Minibinder mutants against Cmr5

The target was bacterial Cmr5, a protein associated with the CRISPR type III-B/RAMP module. Its binding site was a largely helical surface mixing hydrophobic, polar and charged side chains.

Target sequence: MHNLDRLAAQYAQAIVQSGDQQIETTVTKALGVLQEHGVYACFLYLLAKEKDNGKKVVVPAMLDLLDKLDFGWSKPHNDQPATILQHISDTVTADLERLLLAKEILEQMLIYARYGAKAQSKE

Starting binder, 66 residues: DDAEAELLMDAFKFYFDAFEDNGGDQAAALANLPPEYKDAMRRQADVIRKHFSRPFTEAFDREVMQ

Structure prediction before any mutation:
């Protein structure tokens, strides 16, 4: 409810503060992938295409936010792409109702991060 | 195993570039995949069908698995 929206905004702020000059582009593309391909694909995109902004900034924020949903998913046991993707396939995508909530809250976080990055960006 | 994972990641990198280049057309982007990348995706068809959106998996079945 209100707590989840606040958490999405808080992690979005962390993304903006931690990302490099390309973070607005990174979150904009991740949002498009999430909307058109789903949660698993979004993680795959960020791990495959978005080096440090994906692996070290956006993906950790996504995992933290999903952990806060309190479904007992925990986090992957390390930060390797294969481990992260296996974790997502075992937890988030195993239950349609929880997957839809995860998609909504991750989408909200990325929307907030895009706008936050625009507000802080330079030429 | 690690080589297979890297190949699949490369296939999706190509796909996402093609998706953008084709104006967000999933089927066109899948059709443009080189044969080696289509083969890599075929080997992971169960993962793809289980975890990707329905529009994507329908295009995938049509353009890659057919």
């Amino acid at each position: 409810m209100h707590n989840l929206d606040r958490l999405a905004a808080q992690y979005a702020q962390a993304i903006v503060q931690s990302g490099d000059q390309q973070i607005e582009t990174t979150v904009t593309k991740a949002l498009g992938v999430l909307q058109e391909h789903g949660v698993y694909a979004c993680f795959l995109y960020l791990l495959a295409k978005e080096k440090d902004n994906g692996k070290k900034v956006v993906v950790p924020a996504m995992l933290d936010l999903l952990d806060k949903l309190d479904f007992g998913w925990s986090k992957p046991h390390n930060d390797q792409p294969a481990t992260i993707l296996q974790h997502i396939s075992d937890t988030v995508t195993a239950d349609l109702e929880r997957l839809l909530l995860a998609k909504e809250i991750l989408e909200q976080m990325l929307i907030y991060a895009r706008y936050g990055a625009k507000a802080q960006s330079k030429e | 195993d690690d080589a297979e994972a890297e190949l699949l990641m490369d296939a999706f990198k190509f796909y996402f570039d093609a998706f953008e280049d084709n104006g967000g057309d999933q089927a066109a982007a899948l059709a443009n995949l080189p044969p080696e990348y289509k083969d890599a995706m075929r080997r992971q068809a169960d993962v793809i069908r289980k975890h990707f959106s329905r529009p994507f998996t329908e295009a995938f079945d049509r353009e890659v698995m057919q």

The binder's first helix lay across target residues between Lys29 and Lys49, and several parts of the binder converged on target His37. All structures and changes in binding described here came from computation, not measurement. Each mutant was made from the best design so far and compared with it. Mutations were all in the binder and were carried forward only where stated.

1. Tyr15Val and Phe19Tyr were made together. Tyr15 had hydrogen-bonded to target His37 and rested against it, while Phe19 had touched target Glu36 and His37. With both mutations made, the binder was predicted to bind far worse. It could not be placed reliably on the target. Loss of the Tyr15 ring and hydroxyl was a plausible cause, but the mutations were not separated.

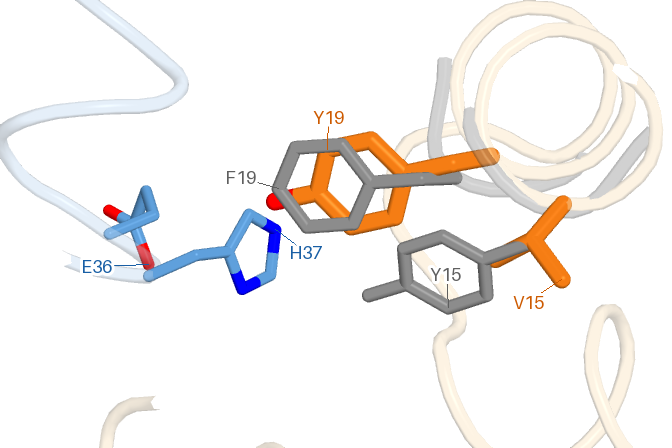
Tyr15Val and Phe19Tyr beside target Glu36 and His37, with old side chains in gray, new ones in orange and target residues in blue. Only one of the repeated predictions is pictured each time, with dashes for its possible hydrogen bonds; the text follows the consensus of the predictions, so the two can differ.

2. Glu20Asn replaced a glutamate that formed a salt bridge with target Lys29. The binder with this mutation was a far weaker predicted hit than the best design so far. No dependable binding position emerged. Asparagine is shorter and neutral, so losing the charge pair probably mattered.

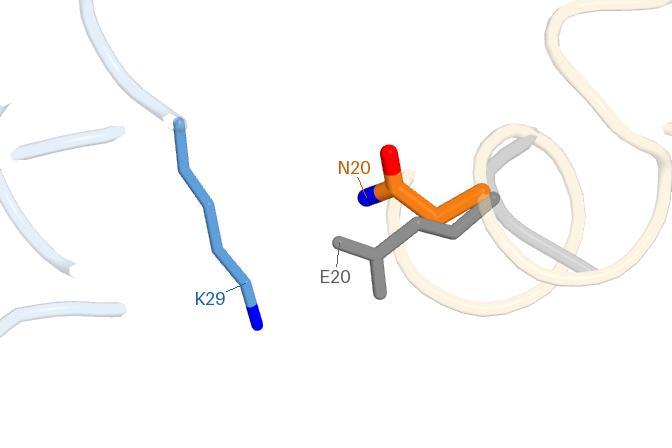
Glu20Asn near target Lys29, with the mutant laid onto the earlier design's pose.

3. Ala5Phe changed a residue early in the first helix that had no consistent contact with the target. Predicted binding after this mutation was greatly improved. Phe5 reached target Pro81, Ala82 and Leu85, and binder Phe52 gained contact with target Leu44. The ring probably covered a hydrophobic patch beyond alanine's reach. Ala5Phe was carried forward.

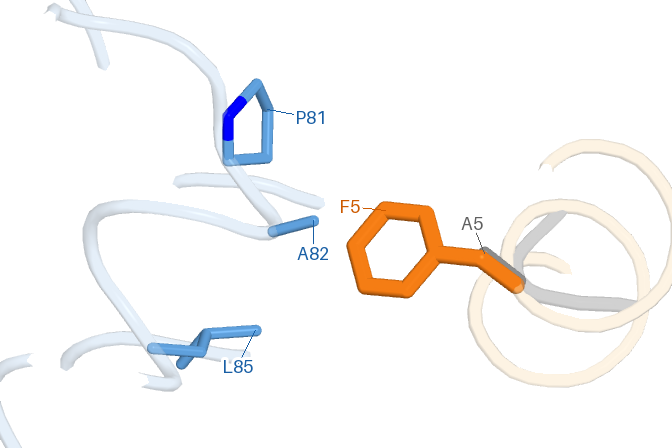
Ala5Phe with target Pro81, Ala82 and Leu85.

4. Phe16Met was paired with Phe56Ser. Phe16 had lain against target Val33, His37, Tyr45 and Lys49, and Phe56, in the fourth helix, against target His37. When both were changed, the binder was expected to bind far worse. Its placement was too uncertain to assign contacts. Removing two aromatic rings likely cost buried surface, though the share of each was unknown.

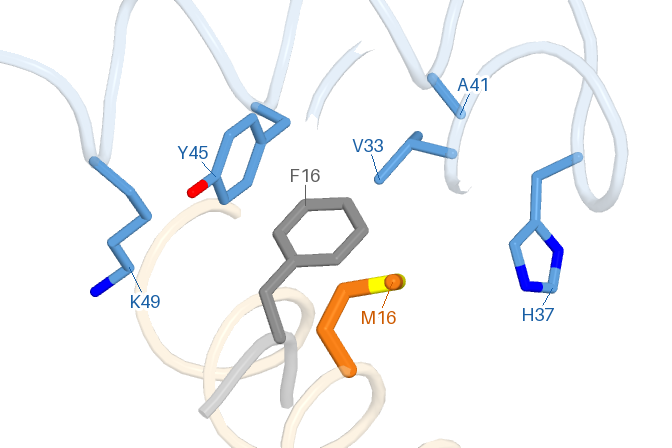
Phe16Met among target Val33, His37, Ala41, Tyr45 and Lys49.

5. Phe5Val and Met9Leu altered adjacent turns of the first helix. Phe5 had covered target Pro81, Ala82 and Leu85, and Met9 had met target Leu44, Leu47 and Ala48. This mutant was a weaker computed hit than the best design so far. Val5 reached only target Ala82, and Leu9 exchanged target Leu47 for Pro81. Binder Lys13 and Phe19 also lost touch with target Ala48 and Glu36, respectively. The shorter, branched side chains may together have filled this surface less well.

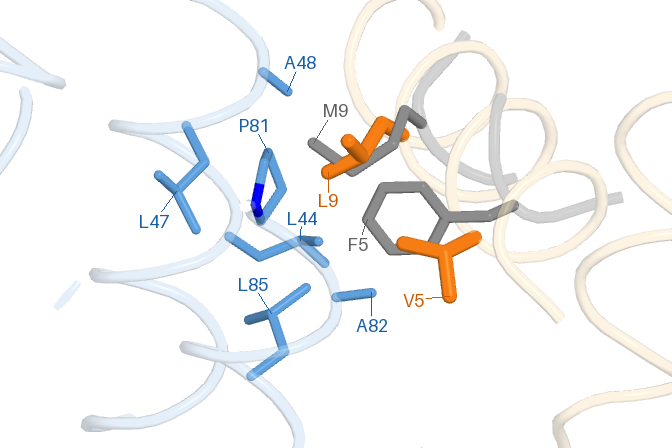
Phe5Val and Met9Leu with target Leu44, Leu47, Ala48, Pro81, Ala82 and Leu85.

6. Phe19Glu replaced the first-helix ring that touched target Glu36 and His37. Modelled binding after the mutation was greatly reduced. Glu19 sat close to target Glu36, suggesting repulsion between like charges on top of the lost packing. Among other shifts, binder Gln26 lost its hydrogen bond to the target backbone, and binder His51 moved its hydrogen bond from target Thr93 to Ser89.

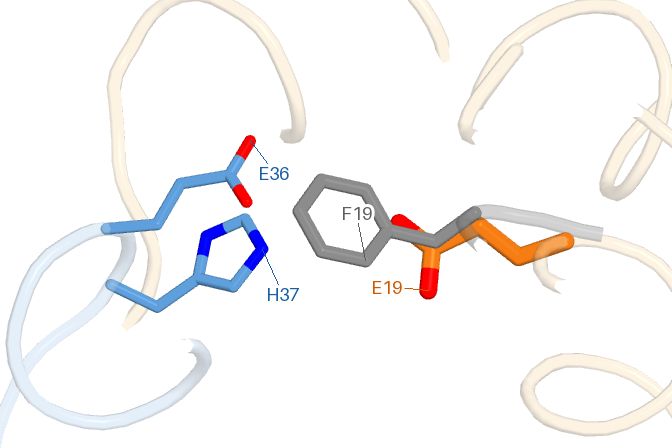
Phe19Glu beside target Glu36 and His37.

7. Lys13Gln changed a first-helix residue lying against target Ala48 and Lys49. With glutamine there, the binder was predicted to bind worse. Gln13 kept those contacts and added a hydrogen bond to the backbone of target Ala48, so the contacts did not explain the result.

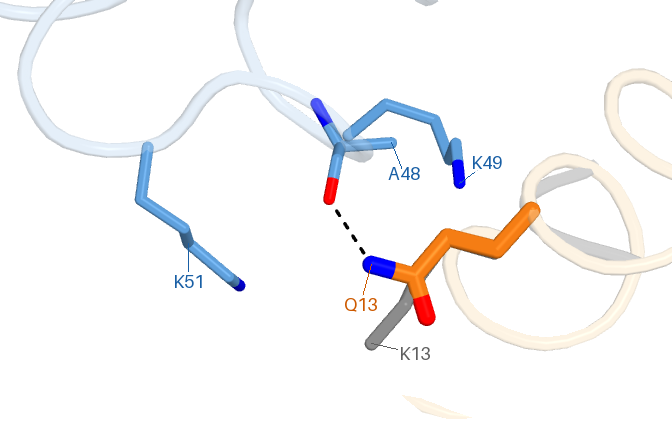
Lys13Gln with target Ala48, Lys49 and Lys51.

8. Gln26Met replaced a second-helix residue that hydrogen-bonded to the backbone of target Glu36. The binder with methionine was a stronger predicted hit than the best design so far. Met26 gave up the hydrogen bond and settled against target Glu36 and His37. Nonpolar packing may have been worth more here than a bond for which water could compete. Gln26Met was kept alongside Ala5Phe.

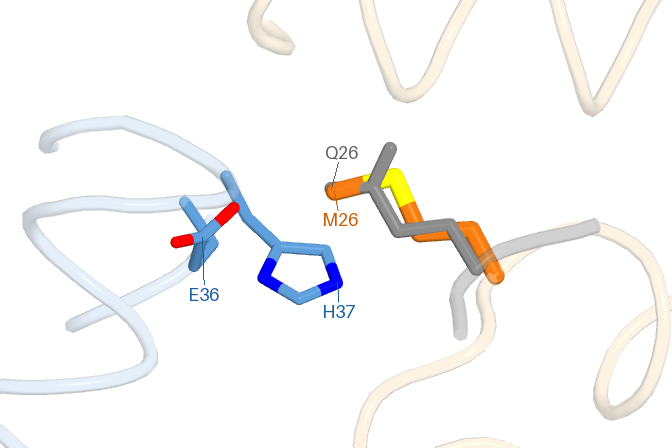
Gln26Met beside target Glu36 and His37.

9. Phe12Leu changed a first-helix ring resting on target Leu44. Computed binding after this mutation fell sharply. Leu12 still touched target Leu44, but binder Met9 lost contact with target Leu47. The larger, flat ring may have supported neighbouring packing, although the small contact change hardly accounted for so large an effect.

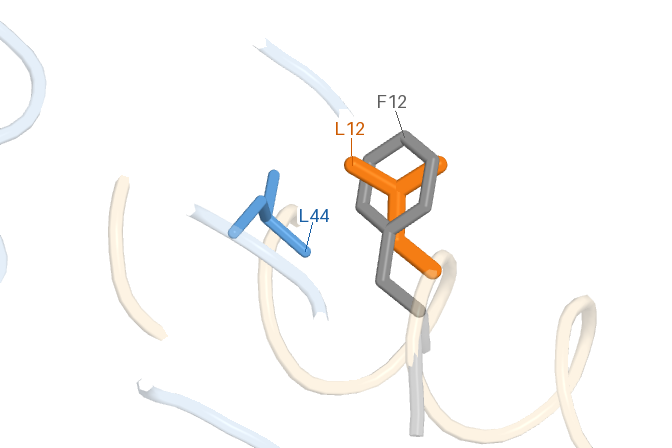
Phe12Leu next to target Leu44.

10. Phe5Lys replaced the ring over target Pro81, Ala82 and Leu85. With lysine in its place, the binder was expected to bind worse. Lys5 touched only target Ala82, and binder Phe16 lost contact with target His37. A flexible, charged side chain probably suited the hydrophobic patch less well than a broad ring.

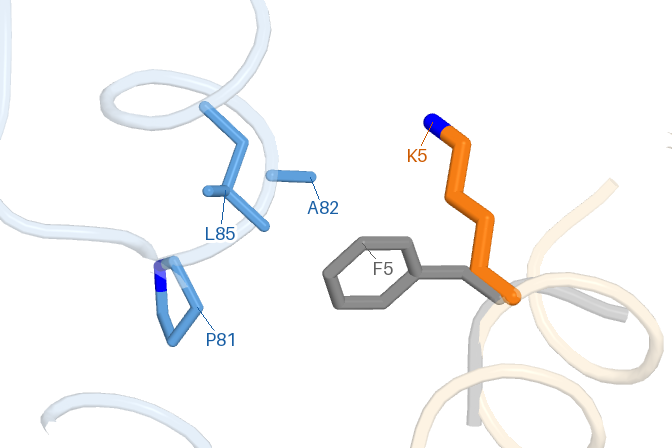
Phe5Lys with target Pro81, Ala82 and Leu85.

11. Tyr15His came with Phe19Ser. Both original rings had touched target His37, and Tyr15 had also hydrogen-bonded to it. The double mutant was a far weaker modelled hit than the best design so far. It gave no trustworthy arrangement of the complex. The smaller, polar replacements may have left target His37 poorly enclosed, but neither could be singled out.

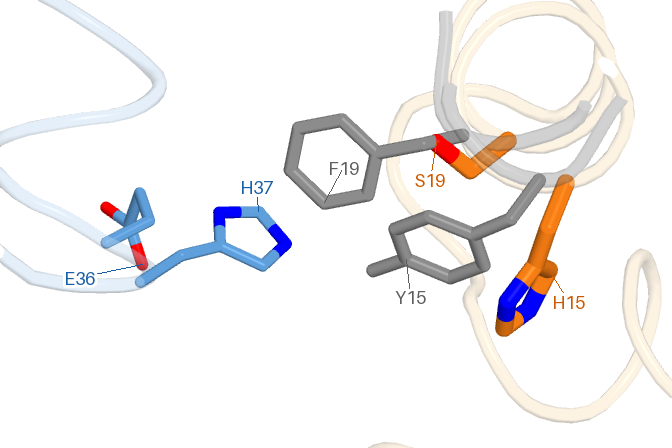
Tyr15His and Phe19Ser near target Glu36 and His37, with the mutant laid onto the earlier design's pose.

12. Tyr15Val and Phe56Leu changed the tyrosine bonded to target His37 and another ring that touched it. Predicted binding after these mutations was much reduced. Leu56 still reached that histidine, whereas Val15 made no lasting target contact. Binder Phe16 and Phe19 also lost target His37, and binder Met26 lost target Glu36. New contacts, including those from binder Glu20 to target Tyr45 and Lys49, apparently did not make up for the looser packing.

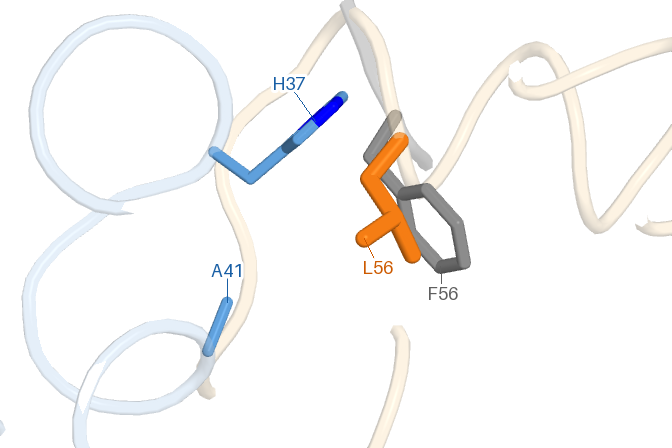
Phe56Leu with target His37 and Ala41.

13. Tyr15Asn changed only the tyrosine that leaned on target His37 and hydrogen-bonded to it. With this mutation made, the binder was predicted to bind far worse. Asn15 merely grazed the histidine. In line with the valine and histidine mutants, this suggested that position 15 needed tyrosine's reach and ring, and that a polar group alone was not enough.

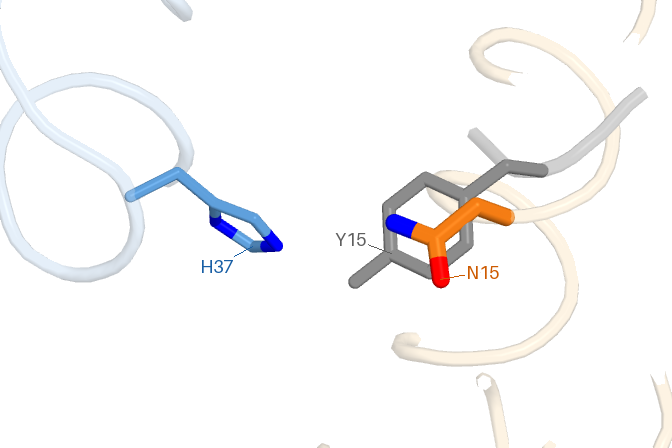
Tyr15Asn next to target His37.

14. Met26Pro replaced the methionine lying against target Glu36 and His37. The binder with proline was a far weaker computed hit than the best design so far. Pro26 had no persistent target contact, and target His37 lost binder Phe16 while gaining binder Phe52. Proline probably lacked the reach of methionine or glutamine, and may also have disturbed the second helix.

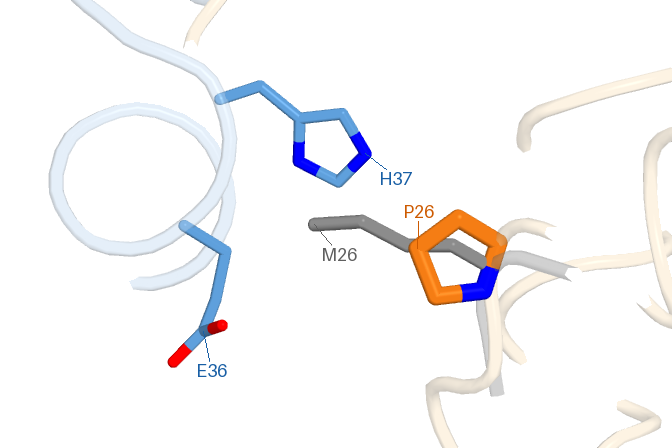
Met26Pro beside target Glu36 and His37.

15. Glu20Gln was combined with Ser53Asn. Glu20 had lain against target Lys29 in a salt bridge. Ser53, in a binder loop, had hydrogen-bonded to the backbone of target Glu36 and met target His37 through packing and a bond between backbones. Expected binding after the mutations was greatly reduced, and the binder's position became uncertain. Loss of the charge, crowding of the loop or both could have been responsible.

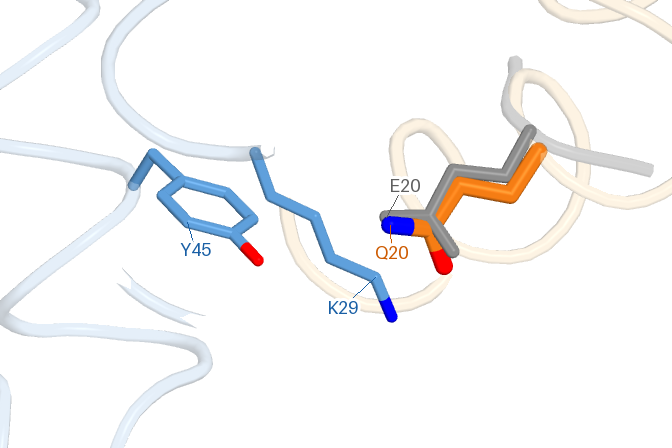
Glu20Gln near target Lys29 and Tyr45, with the mutant laid onto the earlier design's pose.

16. Glu20Asp changed the same glutamate that touched and paired with target Lys29. With aspartate there, the binder was predicted to bind about equally well. Asp20 lost the packing but retained the salt bridge. Taken with the asparagine and glutamine mutants, this suggested that charge mattered more than length. The best design so far kept Glu20.

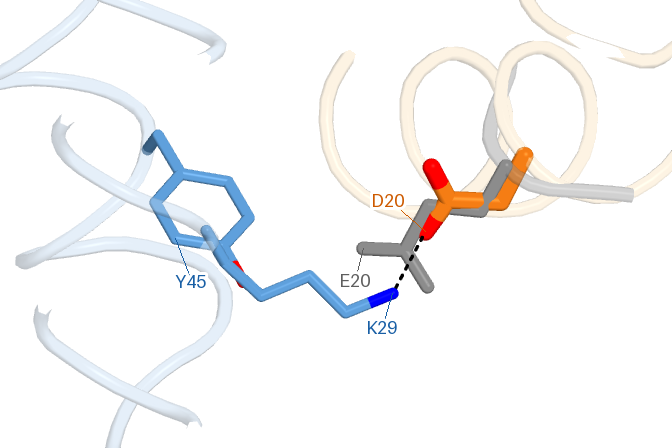
Glu20Asp with target Lys29 and Tyr45.

17. Leu8Tyr and His51Asn were made together. Leu8, in the first helix, had no regular target contact. His51, in the third, had touched target Tyr40, Ser89 and Thr93, hydrogen-bonding to the last. This mutant was a stronger predicted hit than the best design so far. Tyr8 hydrogen-bonded to target Tyr40 and lay against target Leu44. Asn51 kept the histidine's contacts and added a hydrogen bond to target Ser89, whose side chain and backbone also bonded to binder Lys50. Binder Phe16 lost contact with target His37. The wider polar network probably helped, though neither mutation could be credited alone. Both were carried forward.

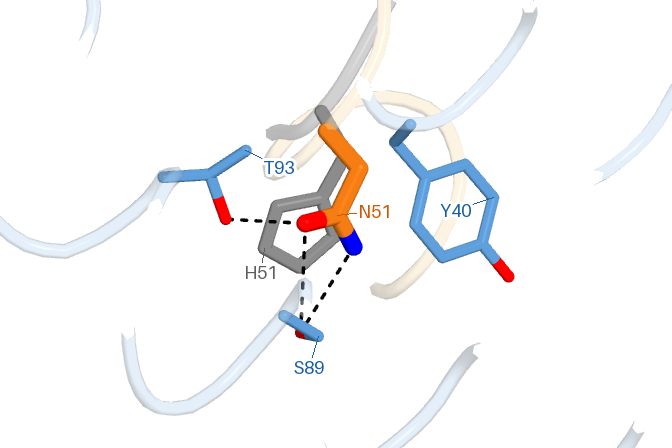
His51Asn with target Tyr40, Ser89 and Thr93.

18. Phe52Asn replaced a loop residue nestled against target Tyr40, Ala41 and Leu44. Modelled binding after the mutation dropped steeply. The binder shifted, leaving Asn52 only brushing target Thr93 and Ala94. Binder Lys50 lost its bonds to target Ser89, and target Tyr40 met binder Ile48 and Phe56 instead of Asn51. The ring had probably anchored the loop on a hydrophobic surface that a small amide could not hold.

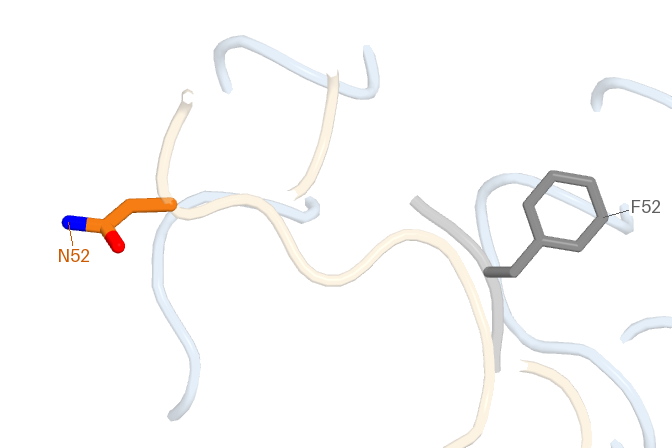
Phe52Asn, with the old binder laid onto the new pose and no target residue close enough to be drawn.

19. Phe16Tyr was paired with Asn51Leu. Phe16 had touched target Val33, Tyr45 and Lys49, while Asn51 had touched target Tyr40 and hydrogen-bonded to target Ser89 and Thr93. With both mutations made, the binder was expected to bind worse. Both positions kept their packing, and Tyr16 added a hydrogen bond to the backbone of target Ala41. However, the hydrogen bonds from binder positions 50 and 51 disappeared. That loss was a likely cause, although a cost of burying the new hydroxyl could not be excluded.

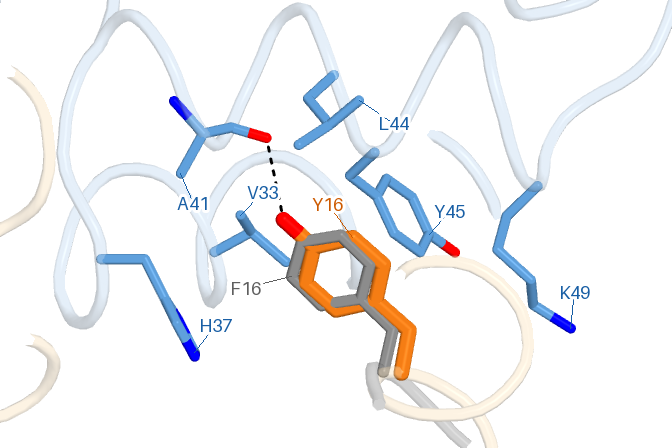
Phe16Tyr among target Val33, His37, Ala41, Leu44, Tyr45 and Lys49.

The best design overall was mutant 17, which carried Ala5Phe, Leu8Tyr, Gln26Met and His51Asn. It was predicted to bind far better than the starting binder, and its interface was modelled with confidence.

Final sequence: DDAEFELYMDAFKFYFDAFEDNGGDMAAALANLPPEYKDAMRRQADVIRKNFSRPFTEAFDREVMQ

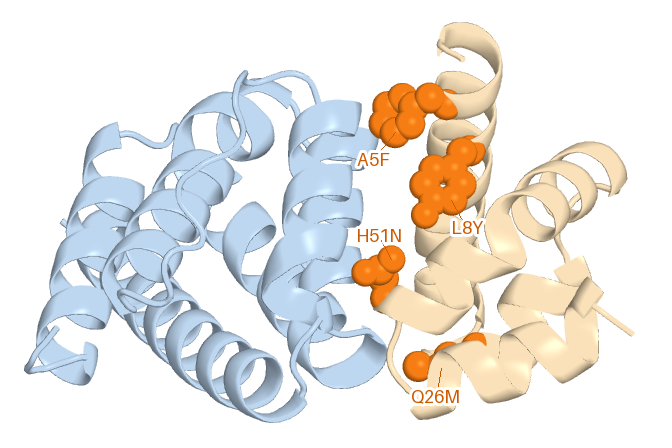
The whole final complex, with the target in pale blue, the binder in pale orange and the side chains that differ from the start as orange spheres.

Overall, the predictions favored large nonpolar side chains over the target's hydrophobic surface: binder Phe5 on target Pro81, Ala82 and Leu85, binder Met9, Phe12 and Phe52 around target Leu44, and binder Phe16 on target Val33 and Tyr45. They also favored enclosing target His37 with binder Tyr15, Phe19, Met26, Ser53 and Phe56. The preferred polar features were an acid at binder position 20 facing target Lys29, lysine over glutamine at binder position 13, and binder Tyr8 with Asn51 bonding to target Tyr40, Ser89 and Thr93. Evidence for binder positions 8, 9, 16, 51, 53 and 56 came only from double mutants and was less direct.

The predictions argued against shrinking the interface rings, neutralizing binder position 20, placing an acid beside target Glu36, or putting lysine at binder position 5 or proline at 26. An added hydrogen bond did not by itself ensure better predicted binding.